# Minibinder substitutions against a putative squalene phytoene synthase

The starting design is a 71-residue helical minibinder that rests its second and third helices against a putative squalene phytoene synthase from Dothideomycetes. All structures and outcomes here are predictions from computation, and none has been checked by experiment.

Target sequence: MPLNYDSPSFTLQTFIPPHARDAYLAIRAFNIDVARVADQTSNTTVGRMRMQFWRDAVTRALQGSPPKEPVAVLLAHAAESLNARTGGHARLGKSWFLRIISEREKALGNPPFANLAALESLCH

Starting design: MKKELIKEFKKLKKEFKKLPSPEALFLEKISEVFLIAVKESDSEKEFKSMKKAAVVLKKRLEVIKEEEAKQ

Backbone model:
Amino acid sequence: MPLNYDSPSFTLQTFIPPHARDAYLAIRAFNIDVARVADQTSNTTVGRMRMQFWRDAVTRALQGSPPKEPVAVLLAHAAESLNARTGGHARLGKSWFLRIISEREKALGNPPFANLAALESLCH
Amino acid sequence: MKKELIKEFKKLKKEFKKLPSPEALFLEKISEVFLIAVKESDSEKEFKSMKKAAVVLKKRLEVIKEEEAKQ
């Protein structure tokens, strides 16, 4: 049993059929990478710049012209494959990706004074 | 089984969409991916597998709803 994944995403991966696997993997990888911006960026201005990069990357990927970023390339591939398979009837919508980015950006740009107070009590 | 699965994943997508947590946002999209996968499949083996996915998603939905109710 592969044990290196989040519990629900690990379980769901075993049930996804091959023709939807690229879309599943692209969405999971995107979710992880955007979550890591907040975890790995101490400067909120830099964090917002990285979130804007992801907004642009999603837009370009879904238009077929991703930047040279592995997750953006995977997303473009998955979107193209899905479009070809369904004759354009099923598309990966940009709005969900932008919602994820916006939600994660709130953690950066919202000064979580309750969180900051907790961190300061730990000498952060 | 196909028609039933389509209904199940549509409902799951709508239920996750109502919840604000980052996990619910992720699972909303995953429910959409499974919905597409069901519509594009004609394999009973794949339908059985995706039925198991629906069970997992239903269990996570209930856990997330309970956690949101506590907040």

On the binder's helix 2, Leu25, Glu28 and Lys29 face the target helix bearing Trp96, Arg99 and Ile100, while Phe26 and Ile30 cover the target's Tyr24 to Asn31 stretch. Further along, binder Phe34 meets target Leu12 and Ile16, and binder Ile36 and Glu40 reach target Leu82, Thr86 and Ala90. Helix 3 runs along the target's Pro8 to Pro17 segment. Every substitution is in the binder and is made on the best design so far.

Trial 1. Variant A53I gives a predicted loss of affinity. Ala53, on helix 3, lies against target Phe15, and isoleucine reaches target Leu12 as well. However, binder Phe34 loses Leu12 and picks up target Ala20, and binder Phe26 and Ala37 lose target Ser9 and Pro17, respectively. The larger side chain probably displaces a neighbor from a space that is already filled. Ala53 stays.

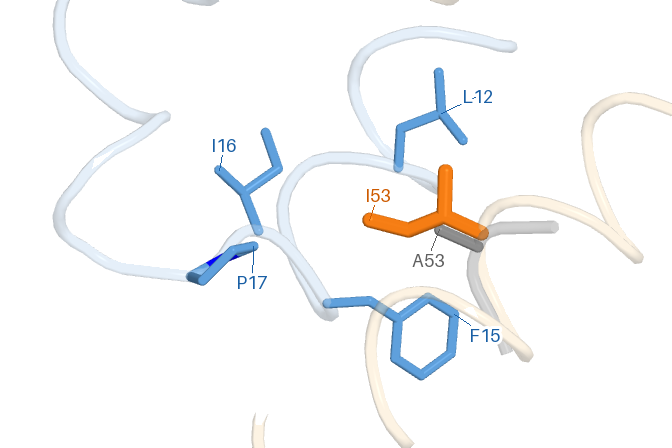
A53I beside target Leu12, Phe15, Ile16 and Pro17, with the old side chain in gray, the new one in orange and target residues in blue. Throughout, dashed lines are the polar contacts of just the one model drawn; the text goes by what most predictions agree on, which may be fewer bonds.

Trial 2. Versus the best design so far, R60L is predicted to bind about equally well. Arg60, further along helix 3, touches target Pro8, and leucine does the same. This contact seems to need only some hydrocarbon, which either side chain supplies, and not the positive charge. The substitution is not kept.

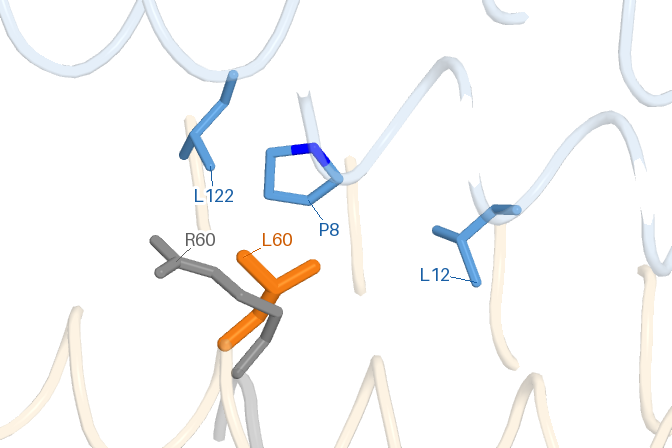
R60L with target Pro8, Leu12 and Leu122.

Trial 3. L27M brings essentially no change in predicted binding. Binder Leu27, on helix 2, only grazes target Leu12, whereas the longer methionine settles against both Leu12 and Pro8. Binder Val56 meanwhile loses target Thr11, so the new packing may amount to a trade. Leu27 is retained.

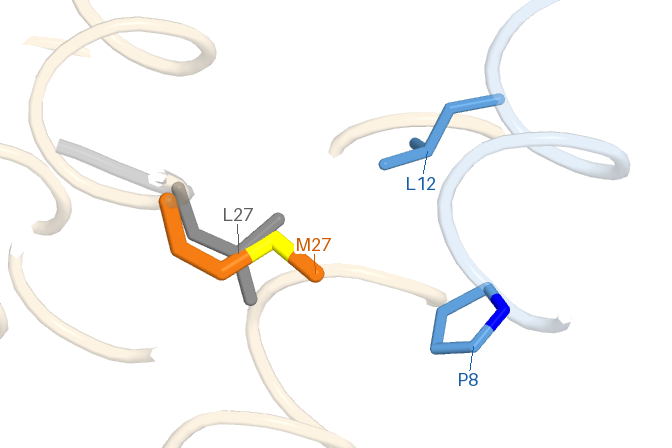
L27M with target Pro8 and Leu12.

Trial 4. Variant F26Y/I36F/E46L shows a large loss in predicted affinity. Tyr26 keeps the phenylalanine's contacts with target Ser9, Ile27, Arg28 and Asn31 and adds a hydrogen bond to Ser9. Leu46, on helix 3, touches target Pro17 as the glutamate did. Phe36 keeps target Ala90 but loses Leu82, and nearby binder Glu40 loses target Thr86. That suggests a poor fit for the ring at 36, but this trial cannot separate the three substitutions. The set is dropped.

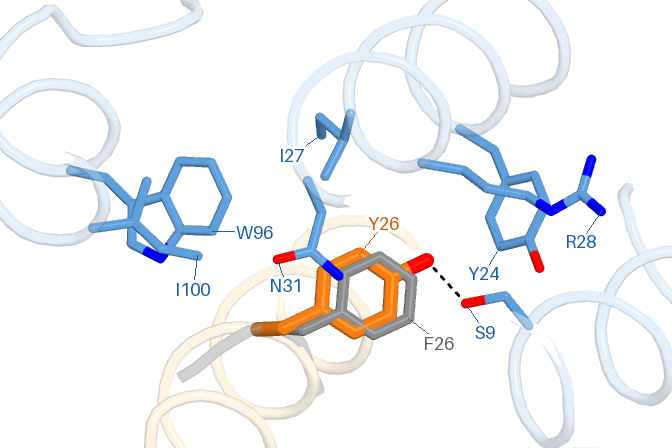
The F26Y substitution of this variant, with target Ser9, Tyr24, Ile27, Arg28, Asn31, Trp96 and Ile100.

Trial 5. Against the best design so far, A53V is predicted to bind far worse. Like isoleucine, valine adds target Leu12 to the alanine's contact with Phe15, and again binder Phe34 loses Leu12 and binder Phe26 loses target Ser9. Both replacements branch at the beta carbon, which probably crowds this site and suits a helix less well than alanine. The contacts do not explain why the smaller valine fares worse. Ala53 stays.

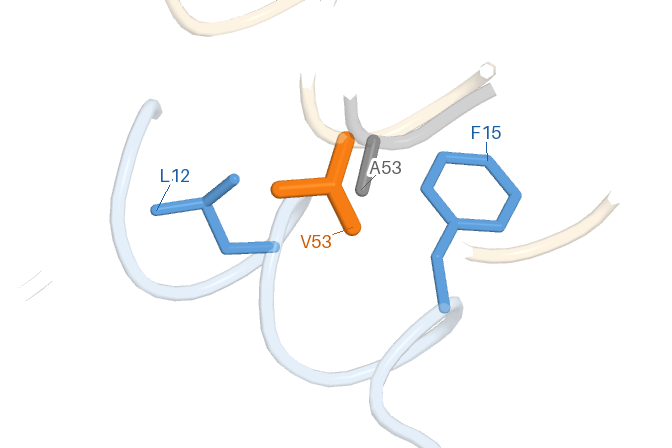
A53V with target Leu12 and Phe15.

Trial 6. Predicted binding decreases sharply with V33D. Val33, in the middle of helix 2, lightly brushes target Ile16, Ala20, Ala23, Tyr24 and Ile27, and aspartate brushes only the last two. Binder Ile30 loses target Ile27, and binder Ala37 loses its backbone hydrogen bond to target His19. The likely cost is a charge shielded from water in a nonpolar hollow, which a new salt bridge from binder Glu40 to target Arg85 does not offset. Val33 is retained.

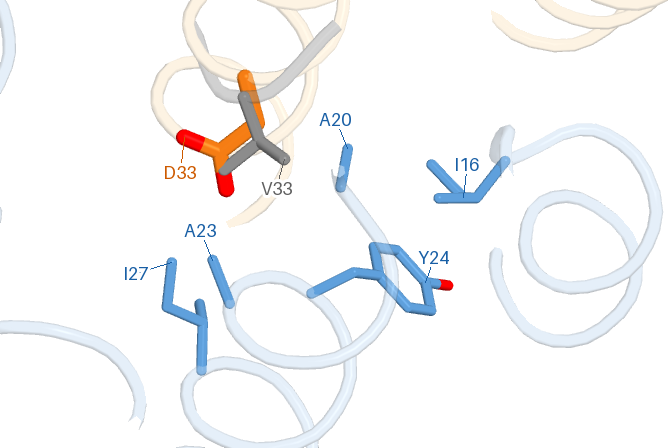
V33D with target Ile16, Ala20, Ala23, Tyr24 and Ile27.

Trial 7. Variant F34P gives a large predicted loss of affinity. Phe34 lies against target Leu12 and Ile16, while proline holds no lasting contact with the target. Binder Ala37 also loses its hydrogen bond to target His19, and binder Ala53 loses target Phe15. Proline removes a large hydrophobic ring and lacks the backbone NH that a helix needs, so both the packing and helix 2 itself probably suffer. Phe34 stays.

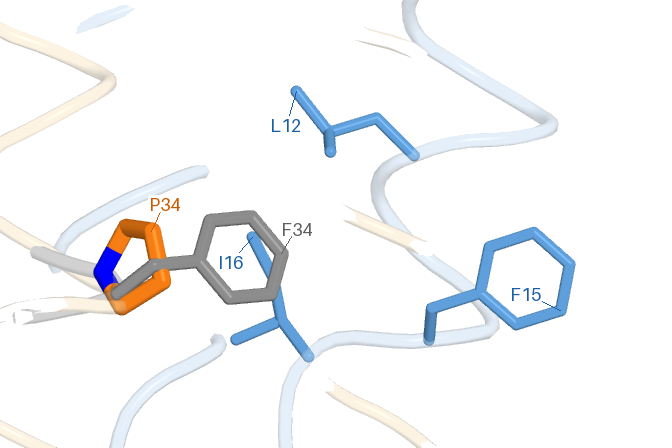
F34P with target Leu12, Phe15 and Ile16.

Trial 8. Compared with the best design so far, F26D is expected to bind far worse. Aspartate forms a salt bridge with target Arg28 and a hydrogen bond with Asn31, but gives up the ring's packing against those residues, Ser9 and Ile27. Binder Ile30 loses target Ile27 too. The polar pairings, which compete with water, appear to be worth much less than the surface the ring covers. The substitution is discarded.

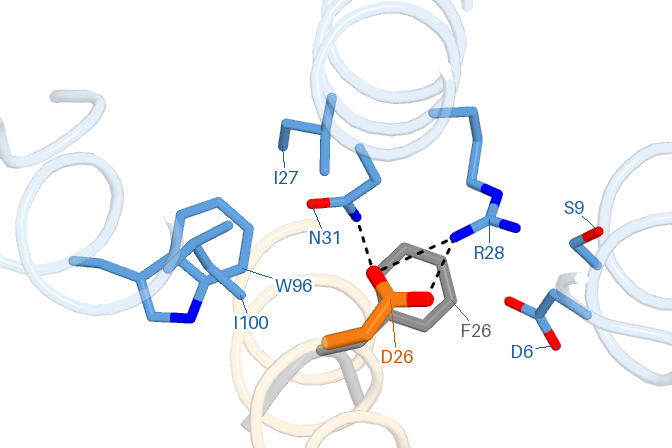
F26D with target Asp6, Ser9, Ile27, Arg28, Asn31, Trp96 and Ile100.

Trial 9. For F34G/I36P/E40R, the predicted change in binding is a large decrease. Beforehand, Phe34 touches target Leu12 and Ile16, Ile36 touches target Leu82 and Ala90, and Glu40 touches target Thr86. The variant cannot be placed reliably on the target, so its contacts are unknown. Glycine and proline so close together could unsettle helix 2 while removing two hydrophobic side chains, but no single substitution can be blamed. None is kept.

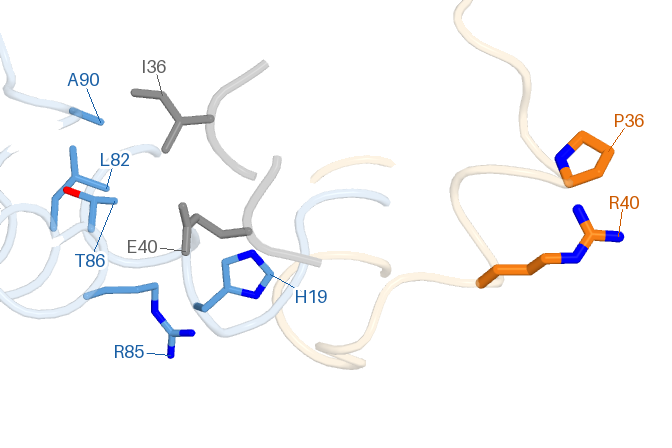
I36P and E40R, with the variant laid onto the earlier design's pose, beside target His19, Leu82, Arg85, Thr86 and Ala90.

Trial 10. Variant F26Y gives a predicted gain in affinity. Tyrosine keeps the ring against target Ile27, Arg28 and Asn31, reaches Trp96, and turns the contact with Ser9 into a hydrogen bond. Binder Val33 gains target Tyr24, while binder Ile30 loses target Ile27. The benefit plausibly comes from adding a polar group without surrendering the ring. It also points to I36F, E46L or their combination as the trouble in trial 4. F26Y is carried forward.

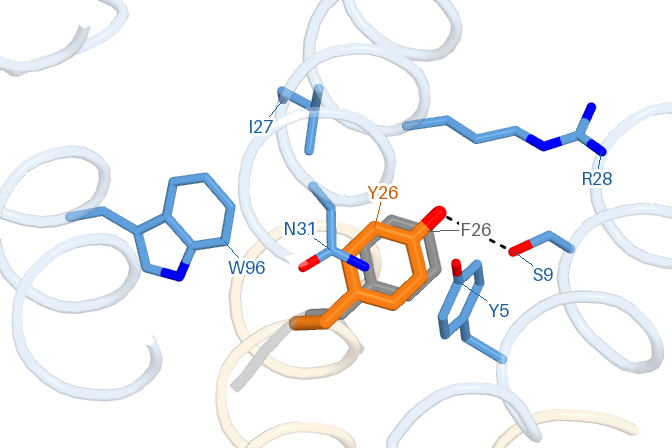
F26Y with target Tyr5, Ser9, Ile27, Arg28, Asn31 and Trp96.

Trial 11. Versus the best design so far, now carrying Tyr26, K29L is predicted to bind better. Lys29, on helix 2, lies against target Ile27 and Trp96, and leucine keeps both and adds Phe97. Binder Pro22 gains target Glu103 and Arg104, and binder Glu28 gains Trp96, although some contacts go, including the backbone hydrogen bond from binder Leu25 to Trp96. These hydrophobic surroundings probably suit a compact, uncharged side chain better than lysine. K29L is carried forward.

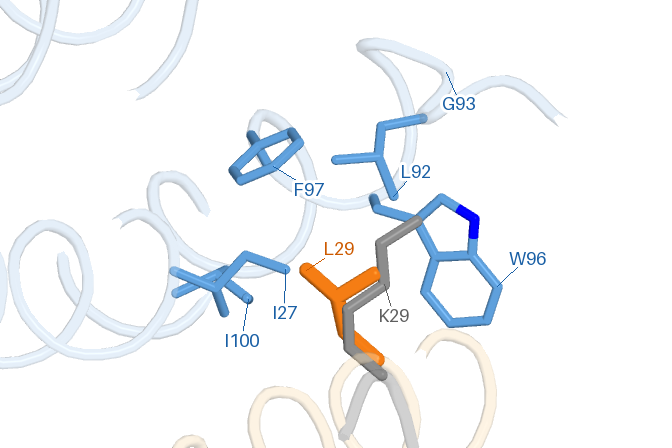
K29L with target Ile27, Leu92, Gly93, Trp96, Phe97 and Ile100.

Trial 12. S49A leaves predicted binding about the same. Ser49, on helix 3, touches target Phe15 and hydrogen-bonds to its backbone, and alanine keeps only the nonpolar contact. The bond may contribute little, or alanine's preference for helices may make up for it. Ser49 remains in the best design so far.

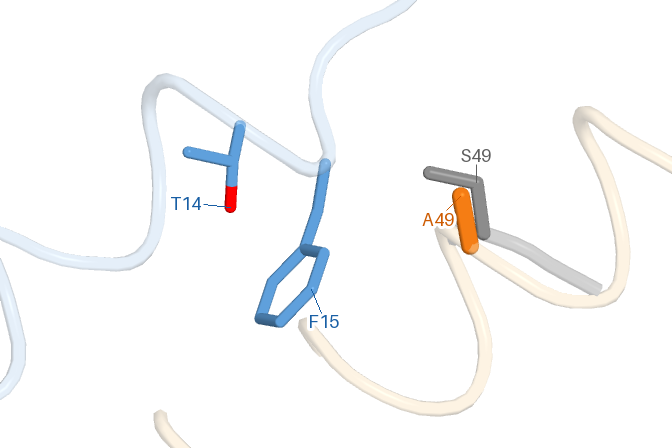
S49A with target Thr14 and Phe15.

Trial 13. Variant Y26F/E32F/M50F shows a predicted loss of affinity. Each new phenylalanine keeps its predecessor's partners: target Ile27, Arg28 and Asn31 at position 26, Trp96 at 32, and Pro17 at 50. Elsewhere, the hydrogen bonds from binder Ala37 to target His19 and from binder Ser49 to target Phe15 disappear. Undoing the tyrosine of trial 10 may contribute, as may the added bulk, but their shares are unknown. The set is dropped.

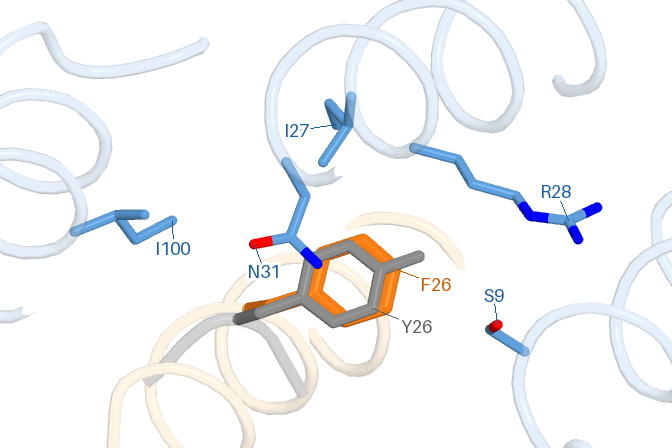
The Y26F substitution of this variant, with target Ser9, Ile27, Arg28, Asn31 and Ile100.

Trial 14. Relative to the best design so far, E67Q is modelled to bind about as well. Position 67 lies near the binder's C-terminus on helix 3, where neither glutamate nor glutamine holds a contact with the target. Removing a charge so far from the interface appears to matter little. Glu67 stays.

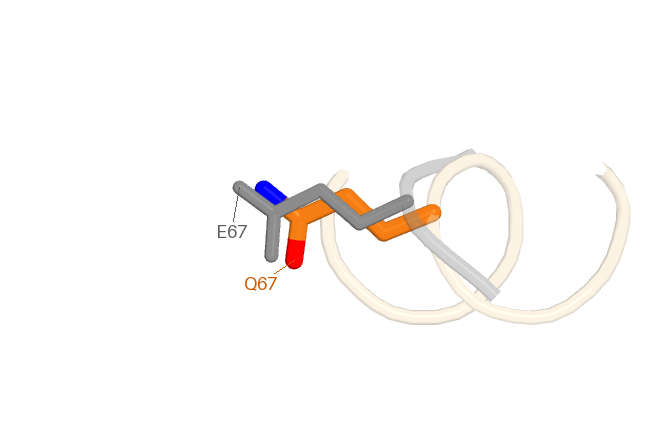
E67Q, with no target residue near enough to be drawn.

Trial 15. The predicted change in binding for E40Q is negligible. Glu40, toward the end of helix 2, touches target Thr86 and at this stage makes a backbone hydrogen bond with target Arg85. Glutamine keeps only the Thr86 contact. Target His19 also trades its hydrogen bond with binder Ala37 for one with binder Glu46. The negative charge at 40 seems dispensable, but the substitution is not kept.

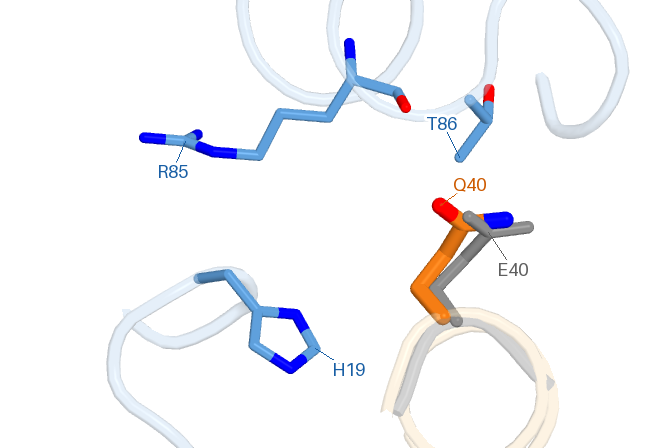
E40Q with target His19, Arg85 and Thr86.

Trial 16. Variant E40S is about level with the best design so far in predicted affinity. The short serine gives up both target Arg85 and Thr86 and hydrogen-bonds to target His19 instead. Together with trial 15, this suggests a tolerant edge of the interface where several polar side chains serve equally. Glu40 is retained.

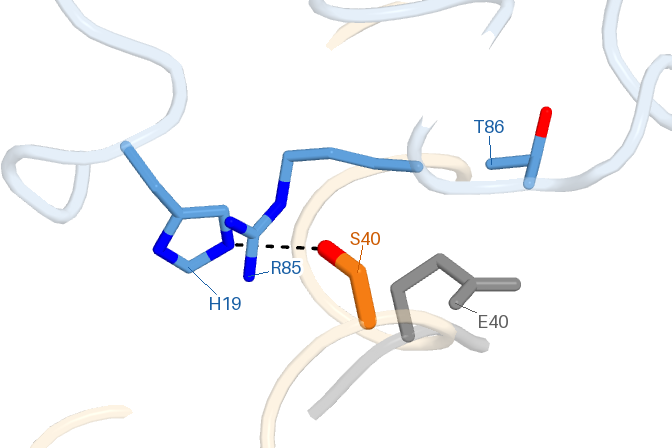
E40S with target His19, Arg85 and Thr86.

Trial 17. Versus the best design so far, Y26N is predicted to bind far worse. Asparagine touches and hydrogen-bonds to target Asn31, but loses the tyrosine's contacts with Ile27 and Arg28. Since this neutral residue fares poorly just as aspartate did, the missing ring is a likelier explanation than charge. Tyr26 stays.

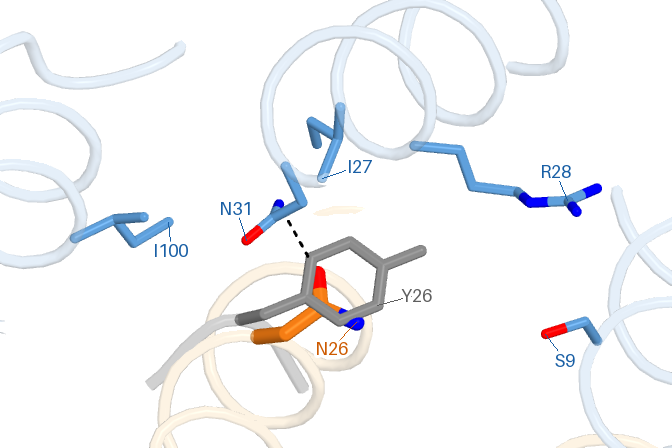
Y26N with target Ser9, Ile27, Arg28, Asn31 and Ile100.

Trial 18. Predicted binding increases with P22A/L25M/S49A. At the start of helix 2, Ala22 touches target Glu103 and Arg104 as proline did, and Met25 takes over the leucine's contacts with target Arg99, Ile100 and Glu103. Ala49 keeps target Phe15 without the hydrogen bond. S49A alone made little difference in trial 12, so the gain probably involves P22A, L25M or both. Their partners are unchanged, so the contacts do not explain it, though a flexible methionine might fit more closely. All three are carried forward.

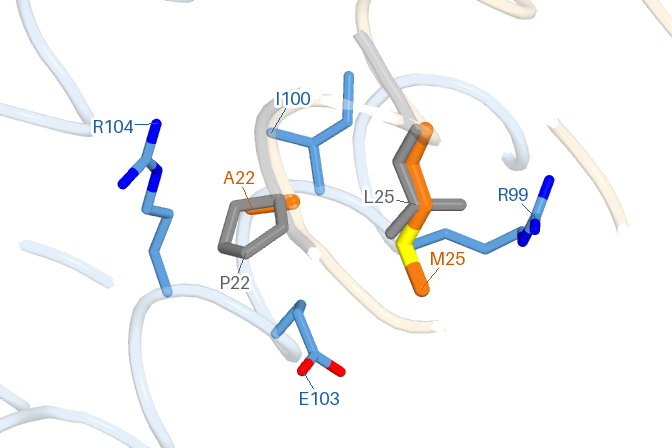
L25M and P22A with target Arg99, Ile100, Glu103 and Arg104.

Trial 19. Variant Y26E gives a large loss in predicted affinity. Glutamate makes a salt bridge with target Arg28 and touches and hydrogen-bonds to Asn31, but the ring's packing against Ile27 and Arg28 is gone. Even with a longer reach than aspartate, a complementary charge apparently cannot replace a broad aromatic face here. Tyr26 is retained.

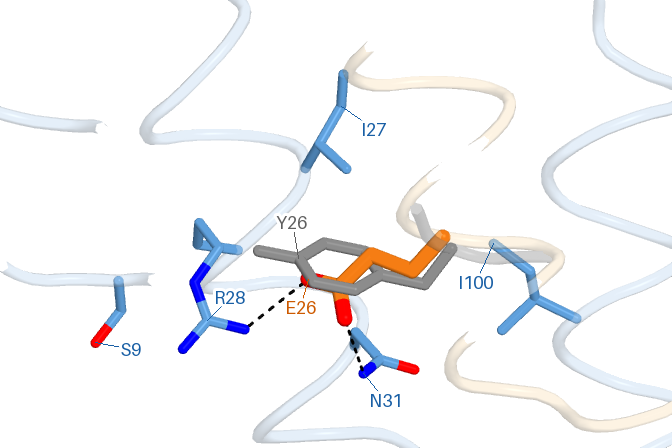
Y26E with target Ser9, Ile27, Arg28, Asn31 and Ile100.

The best design overall is that of trial 18, which differs from the start by P22A/L25M/F26Y/K29L/S49A. It is predicted to bind far better than the starting design, and its interface is modelled with confidence.

Final design: MKKELIKEFKKLKKEFKKLPSAEAMYLELISEVFLIAVKESDSEKEFKAMKKAAVVLKKRLEVIKEEEAKQ

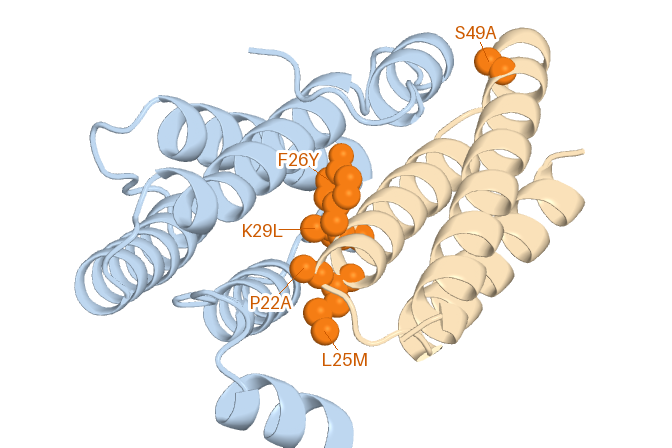
The final complex, with the target in pale blue, the binder in pale orange and the side chains that differ from the start as orange spheres.

Against this target, the predictions favor an interface carried by aromatic and hydrophobic side chains on the binder's helix 2. Position 26 needs a ring over target Ile27, Arg28 and Asn31, with tyrosine preferred to phenylalanine. Position 29 does better with leucine than lysine among target Ile27, Trp96 and Phe97. Nonpolar Val33 is worth keeping, as is Phe34 against target Leu12 and Ile16. Ile36, against target Leu82 and Ala90, was only replaced in combinations, and both lowered predicted affinity. Ala22 and Met25 are favored together along the target's Arg99 to Arg104 stretch. On helix 3, position 53 is best left as alanine beside target Phe15, while binder positions 27, 40, 49, 60 and 67 tolerate the substitutions tried.

The predictions argue against trading the ring at 26 for a smaller polar or acidic residue, even one that makes a salt bridge or hydrogen bond. They also disfavor aspartate at 33, beta-branched side chains at 53, and proline or glycine in the middle of helix 2.